Scientist: The target is a galectin, from a family of sugar-binding proteins. Its sequence, possibly a single domain, is: MDPVLGSALIDPWTRFHAKPMNGLVATDFVLMHGDTVQVKGRISPDAKDFVVHLGRDRDNLILHFNARFDYQTDENTILNTIVCNSLQDSVWGKEQRITDFPFEQGAKVQLSFIFLSAEIKVKLAEGHEFTFPNRLGLKTISYIKVEGDFRIRALKFL

The starting design is a 75-residue minibinder: EEDEEDEDEDELLVVELGRIRGIRIRLYDEDADDPSPDPESPNFKGYTVTLTPPDDALDEDEEYRYRVPLTRRRQ

Predicted complex (target, then binder):
Amino acid sequence: MDPVLGSALIDPWTRFHAKPMNGLVATDFVLMHGDTVQVKGRISPDAKDFVVHLGRDRDNLILHFNARFDYQTDENTILNTIVCNSLQDSVWGKEQRITDFPFEQGAKVQLSFIFLSAEIKVKLAEGHEFTFPNRLGLKTISYIKVEGDFRIRALKFL
Amino acid sequence: EEDEEDEDEDELLVVELGRIRGIRIRLYDEDADDPSPDPESPNFKGYTVTLTPPDDALDEDEEYRYRVPLTRRRQ
Repeated sequence: MDPVLGSALIDPWTRFHAKPMNGLVATDFVLMHGDTVQVKGRISPDAKDFVVHLGRDRDNLILHFNARFDYQTDENTILNTIVCNSLQDSVWGKEQRITDFPFEQGAKVQLSFIFLSAEIKVKLAEGHEFTFPNRLGLKTISYIKVEGDFRIRALKFL
Repeated sequence: EEDEEDEDEDELLVVELGRIRGIRIRLYDEDADDPSPDPESPNFKGYTVTLTPPDDALDEDEEYRYRVPLTRRRQ
């Protein structure tokens, strides 16, 4: 009568979710002009892309930072391009593309985002940096998202 | 910090707040089929951590280096 060895009452979220969480959203902090946020982690070995967002909230981003390794839509070409933009009231601005691409799939990286009054300075590696204008005129940053083929290891405020 | 055996710390997030007075961090698996993987949804069912340093501990103390698990279970 009893097929008694059931283990079917296992909540999949609590028992089978062994994959490390790779998405992060941080809020309720205040980054001021002159402050830095530093993101450390490892790019996945087969990474296609990853994203870092900085801003006031999900609809207002001073910086959308997108590192694209293999951002394929119609071919197998390796892109290796950084695409940055702003988002203001959910409306994208004009893209800025940086082709000086110091990232490798599988590598550990440290990204530094220095928040200045007129711009964000982005430091990727020794000798690899660029700036992105503060188009929204934000005086503070209170929103960070890190997502994609990137295993975050550290979030440091300096 | 000299003992940096990274194999077990691959499942940890290190957070250093510096001068930040508090932060709310939501961690999620963006590939999950759970109906609310969105960290900004009211139905978010992922992992939320709030870090607030103690009032008298604002200097460069190692105790302000928070270690946040990136997975709930490990075998």

Where does it sit?

Colleague: Mainly along two target segments, K19 to F29 and R151 to F157. The binder's first strand pairs with the later segment, and its second strand with the earlier one. All structures and outcomes here are computed predictions for the interface, not measurements.

Scientist: What does D to N at binder position 8 do?

Colleague: It makes no real difference in silico. Neither residue keeps a steady hold on the target from this loop, so the parent sequence stays.

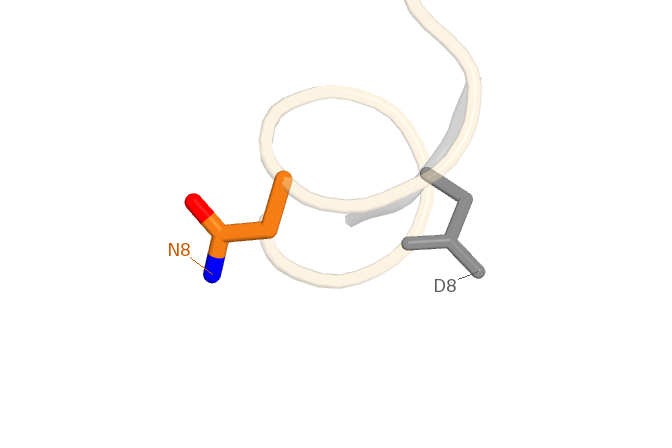
D to N at position 8, with no target residue near enough to draw; close-ups show old side chains gray, new ones orange and target residues blue. Each close-up shows one of several predicted models, with close polar atoms joined by dashes; the description keeps to bonds found in a majority of the models.

Scientist: And P to D at position 37?

Colleague: Predicted stability is about the same. Unlike the proline, D37 contacts target V25 and forms salt bridges with R58 and K145. But the pose shifts and binder D38, P39 and E40 lose contacts there, perhaps cancelling the gain. It isn't kept.

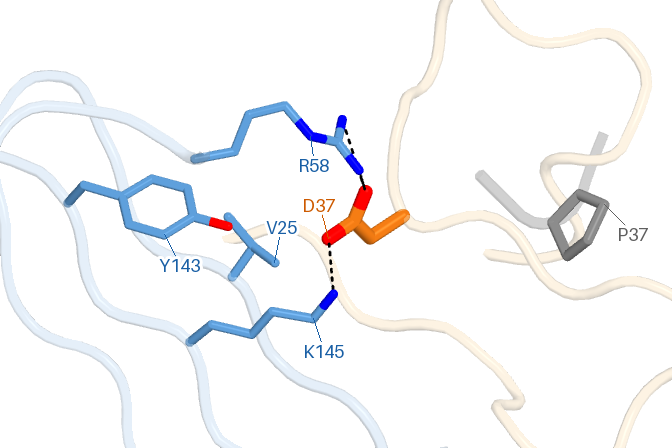
P to D at position 37, with target V25, R58, Y143 and K145.

Scientist: What about I to A at position 23 with R to N at position 24?

Colleague: The pair performs like the parent sequence in silico and is dropped. Alanine gives up the isoleucine's packing against target A26, F29 and F157. N24 keeps the backbone hydrogen bond to target T27, which needs no particular side chain.

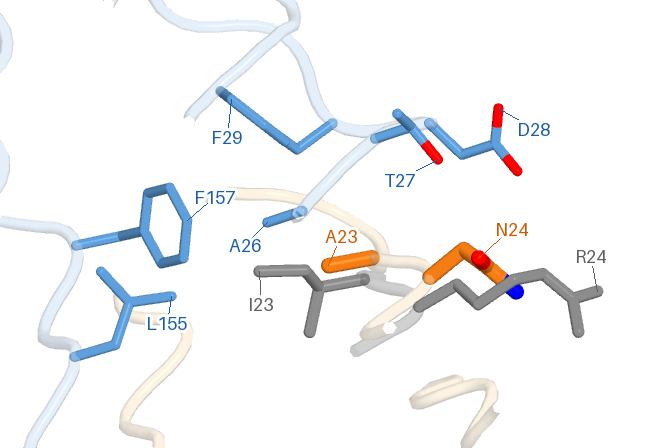
I to A at position 23 and R to N at position 24, with target A26, T27, D28, F29 and F157.

Scientist: How does E to F at position 16 fare?

Colleague: It is predicted to stabilize the complex, and joins the parent sequence. E16 pairs its backbone with target L155 and F157 and makes a salt bridge to K156, whereas F16 packs against F157. The first strand also slides by one residue: binder V15 inherits the backbone bonds, and L12 replaces L13 against target I152 and R153. The gain may come from the aromatic contact, the new alignment or both.

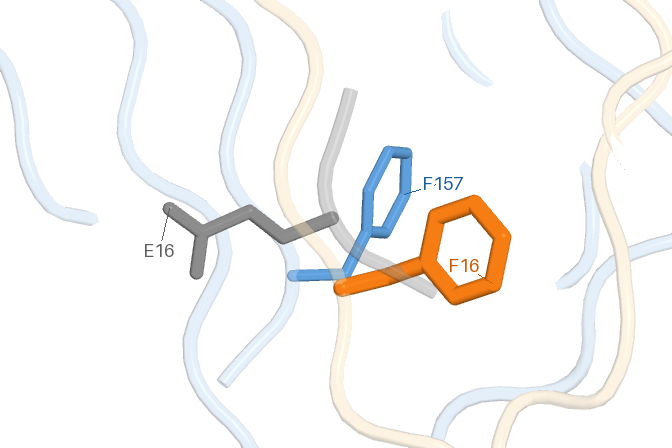
E to F at position 16, with target F157.

Scientist: Then V to T at position 15?

Colleague: The prediction hardly changes, so valine stays. Threonine is similarly branched and, despite a shift in pose, preserves the backbone bonds to target L155 and F157 and the contact with K156.

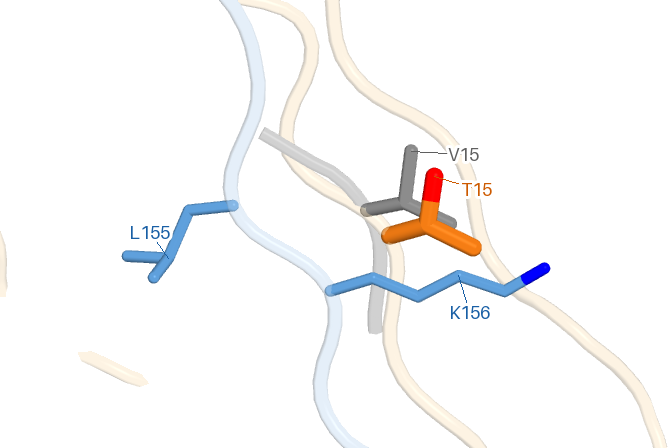
V to T at position 15, with target L155 and K156.

Scientist: What happens with L to S at position 27?

Colleague: That underperforms in silico and is discarded. The leucine, on the second strand, rests against target M21 and L24. Serine only grazes G23 and L24, and the pose moves. It is probably too small and polar to cover this hydrophobic patch.

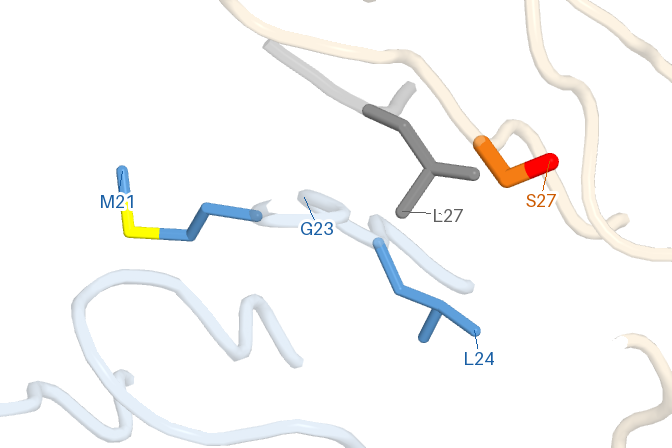
L to S at position 27, with target M21, G23 and L24.

Scientist: Suppose one step combines E to S at position 30 and R to D at position 73.

Colleague: Computed stability stays level, and neither is kept. Serine removes a negative charge beside target E147 and adds a hydrogen bond to N22, but loses the glutamate's bond to the G148 backbone. Position 73 goes from a glancing contact to nothing steady.

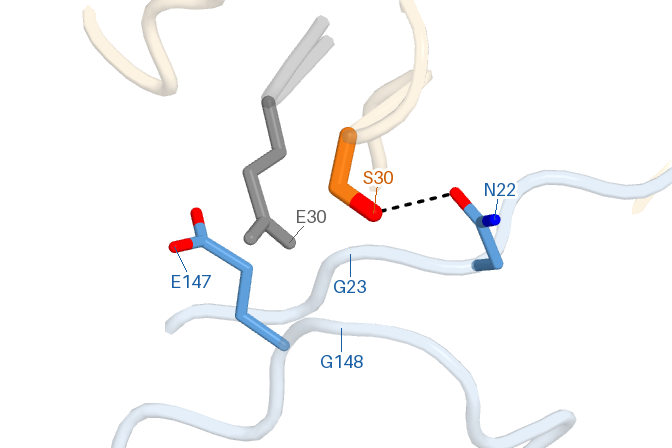
E to S at position 30, with target N22, G23, E147 and G148.

Scientist: And R to K at position 24?

Colleague: It ties with the parent sequence in silico, so arginine remains. Lysine keeps the backbone bond to target T27 and still lies against D28, but without the salt bridge, which therefore seems dispensable.

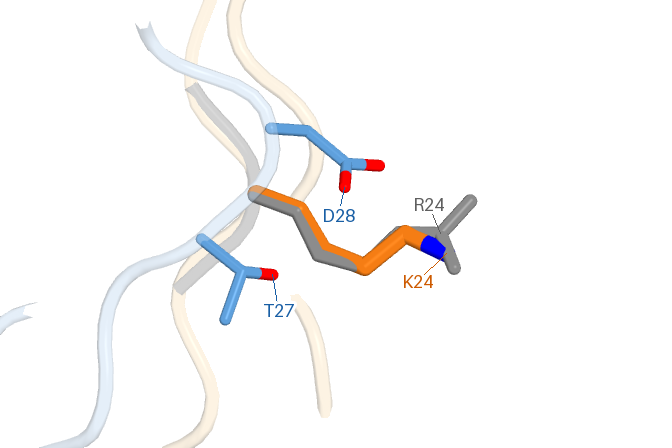
R to K at position 24, with target T27 and D28.

Scientist: What of I to V at position 23 plus R to P at position 73?

Colleague: The predicted effect is neutral, and both are left out. The shorter valine still reaches target F29 and F157. Proline loses only the arginine's faint contact with target T14 and A18.

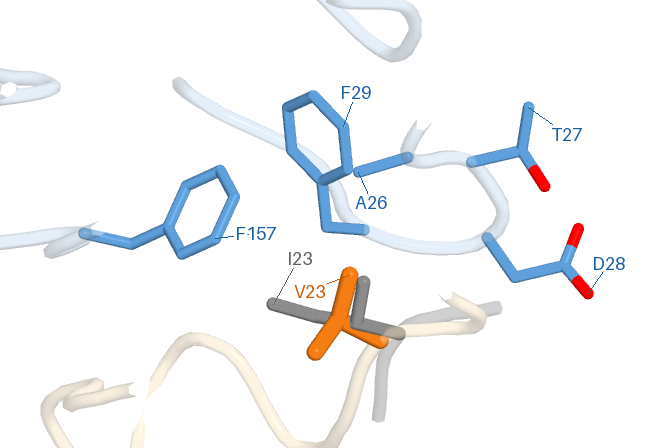
I to V at position 23, with target F29 and F157 among the residues drawn.

Scientist: How about I to F at position 25 with G to E at position 46?

Colleague: Together they are predicted to destabilize the complex, so neither carries forward. F25 adds target A26 to the isoleucine's contact with L24, while E46 loses the glycine's slight touch on M21. The pose shifts, making new contacts near the target's N-terminus and breaking binder R24's salt bridge to target D28. Extra bulk or lost glycine flexibility could be responsible; this step can't separate them.

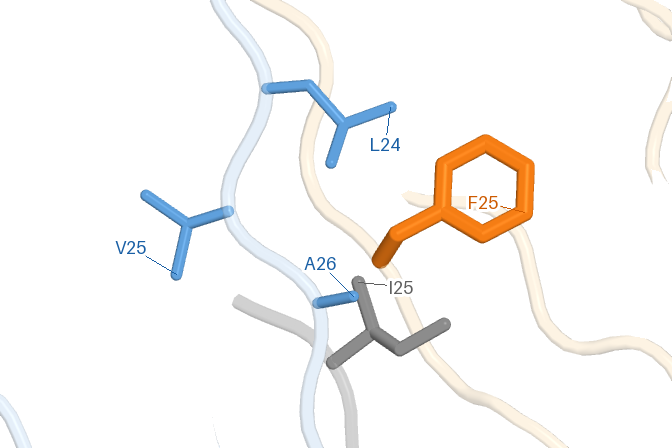
I to F at position 25, with target L24, V25 and A26.

Scientist: What does L to R at position 12 do?

Colleague: It underperforms by a wide margin in silico and is rejected. The leucine nestles against target I152, R153 and A154, whereas the arginine variant has no reliably predicted pose. A likely reason is that a long, charged side chain suits this hydrophobic spot poorly, especially with target R151 and R153 nearby.

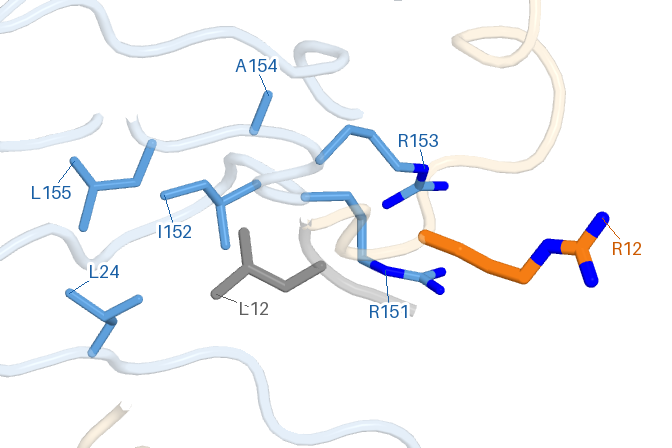
L to R at position 12, laid onto the earlier pose, with target L24, R151, I152, R153 and A154.

Scientist: And V to T at position 15 together with E to S at position 30?

Colleague: No net change is predicted, and the parent sequence stands. T15 holds the same strand pairing as valine, and S30 again trades the bond to target G148 for one to N22. One repulsion goes, but binder D31 now sits near the like-charged target D149.

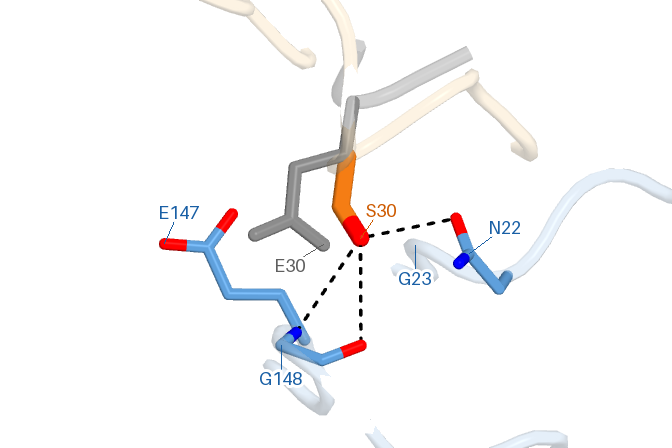
E to S at position 30, with target N22, G23, E147 and G148.

Scientist: What about E to I at position 4?

Colleague: It comes out even in silico and isn't adopted. Neither side chain finds a steady partner on the target from the binder's acidic tail.

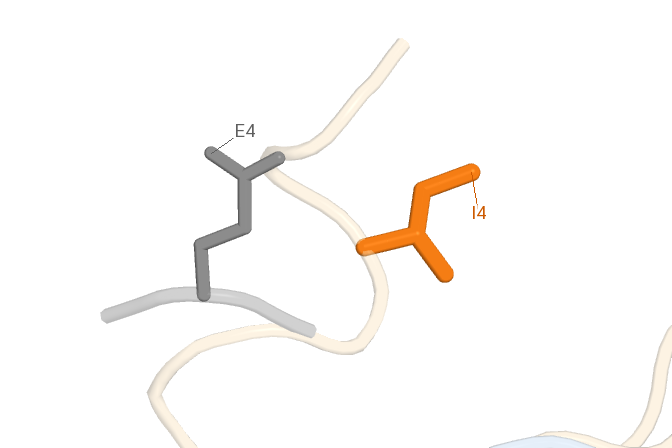
E to I at position 4, with no target residue close enough to draw.

Scientist: And E to D at position 7?

Colleague: Predicted stability is essentially unchanged, so glutamate stays. The mutation shortens a side chain in the same tail, with no lasting target contact before or after.

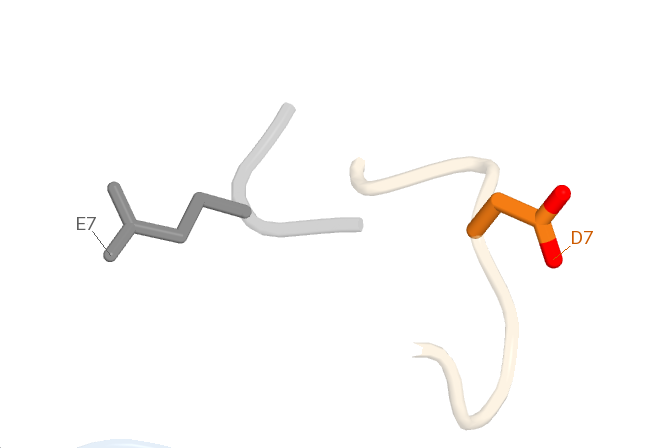
E to D at position 7, with no target residue in range to draw.

Scientist: How does E to A at position 30 do with P to D at position 37?

Colleague: That pair outperforms the parent sequence in silico, and both mutations carry forward. Alanine loses the bond to target G148 but keeps the backbone bond to N22, and packs against E147 without the glutamate's repulsion. Where proline only brushes target V25, D37 packs against it and forms a salt bridge with K145. Elsewhere, binder E9 pairs with target R151 and binder Y28 settles against E147.

Better charge matching is a plausible reason, but neither mutation can take the credit. D37 alone is neutral in an earlier parent sequence, A30 never appears alone, and the steps that remove the same charge with serine are neutral.

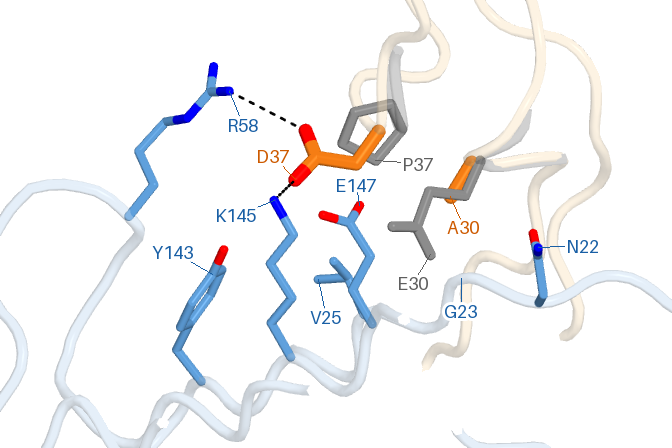
E to A at position 30 and P to D at position 37, with target N22, V25, K145 and E147.

Scientist: What about I to L at position 25 and P to Y at position 35?

Colleague: They leave the prediction about where it is and aren't retained. Leucine swaps contact with target L24 for A26. Tyrosine, unlike the proline, reaches target E147 and hydrogen-bonds to it. The contacts don't explain why that brings no gain.

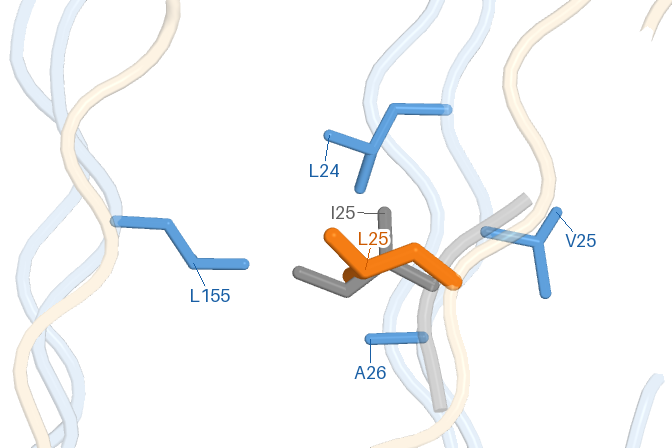
I to L at position 25, with target L24, V25, A26 and L155.

Scientist: And V to T at position 15 in the current parent sequence?

Colleague: Again it is neutral in silico, and valine stays. The contacts with target L155, K156 and F157 persist. Binder E63 gains a salt bridge to target K156, while binder E9 loses its bridge to R151.

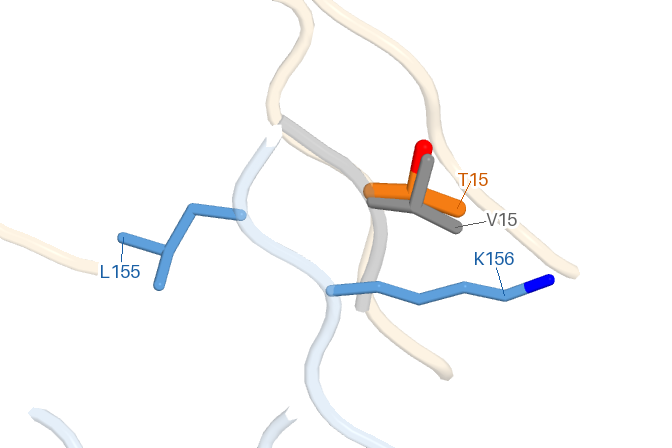
V to T at position 15, with target L155 and K156.

Scientist: So which design is best overall?

Colleague: The one with E to F at position 16, E to A at position 30 and P to D at position 37. It outperforms the start in silico, with a confidently predicted interface.

Its sequence is: EEDEEDEDEDELLVVFLGRIRGIRIRLYDADADDPSDDPESPNFKGYTVTLTPPDDALDEDEEYRYRVPLTRRRQ

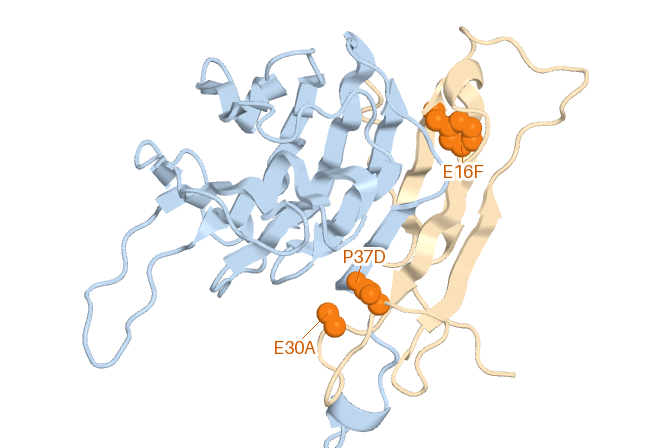
The whole final complex, with the target pale blue, the binder pale orange and side chains that differ from the start as orange spheres.

Scientist: What does this target want from a binder?

Colleague: The predictions favor two strands paired with the target's backbone: binder positions 13, 15 and 17 along target R153 to F157, and positions 24, 26 and 28 along target N22 to T27. Side chains can vary at 15 and 24.

Hydrophobic contacts appear to anchor those strands, with binder L12 against target I152 to A154, L27 against M21 and L24, and F16 against F157. Position 23 tolerates smaller nonpolar residues. In the loops, the predictions favor alanine at 30, beside target E147, combined with aspartate at 37, facing K145. The mutations in the acidic tail matter little.

They argue against a positive charge at 12 above all, and also against a small polar residue at 27 or phenylalanine at 25 combined with glutamate at 46.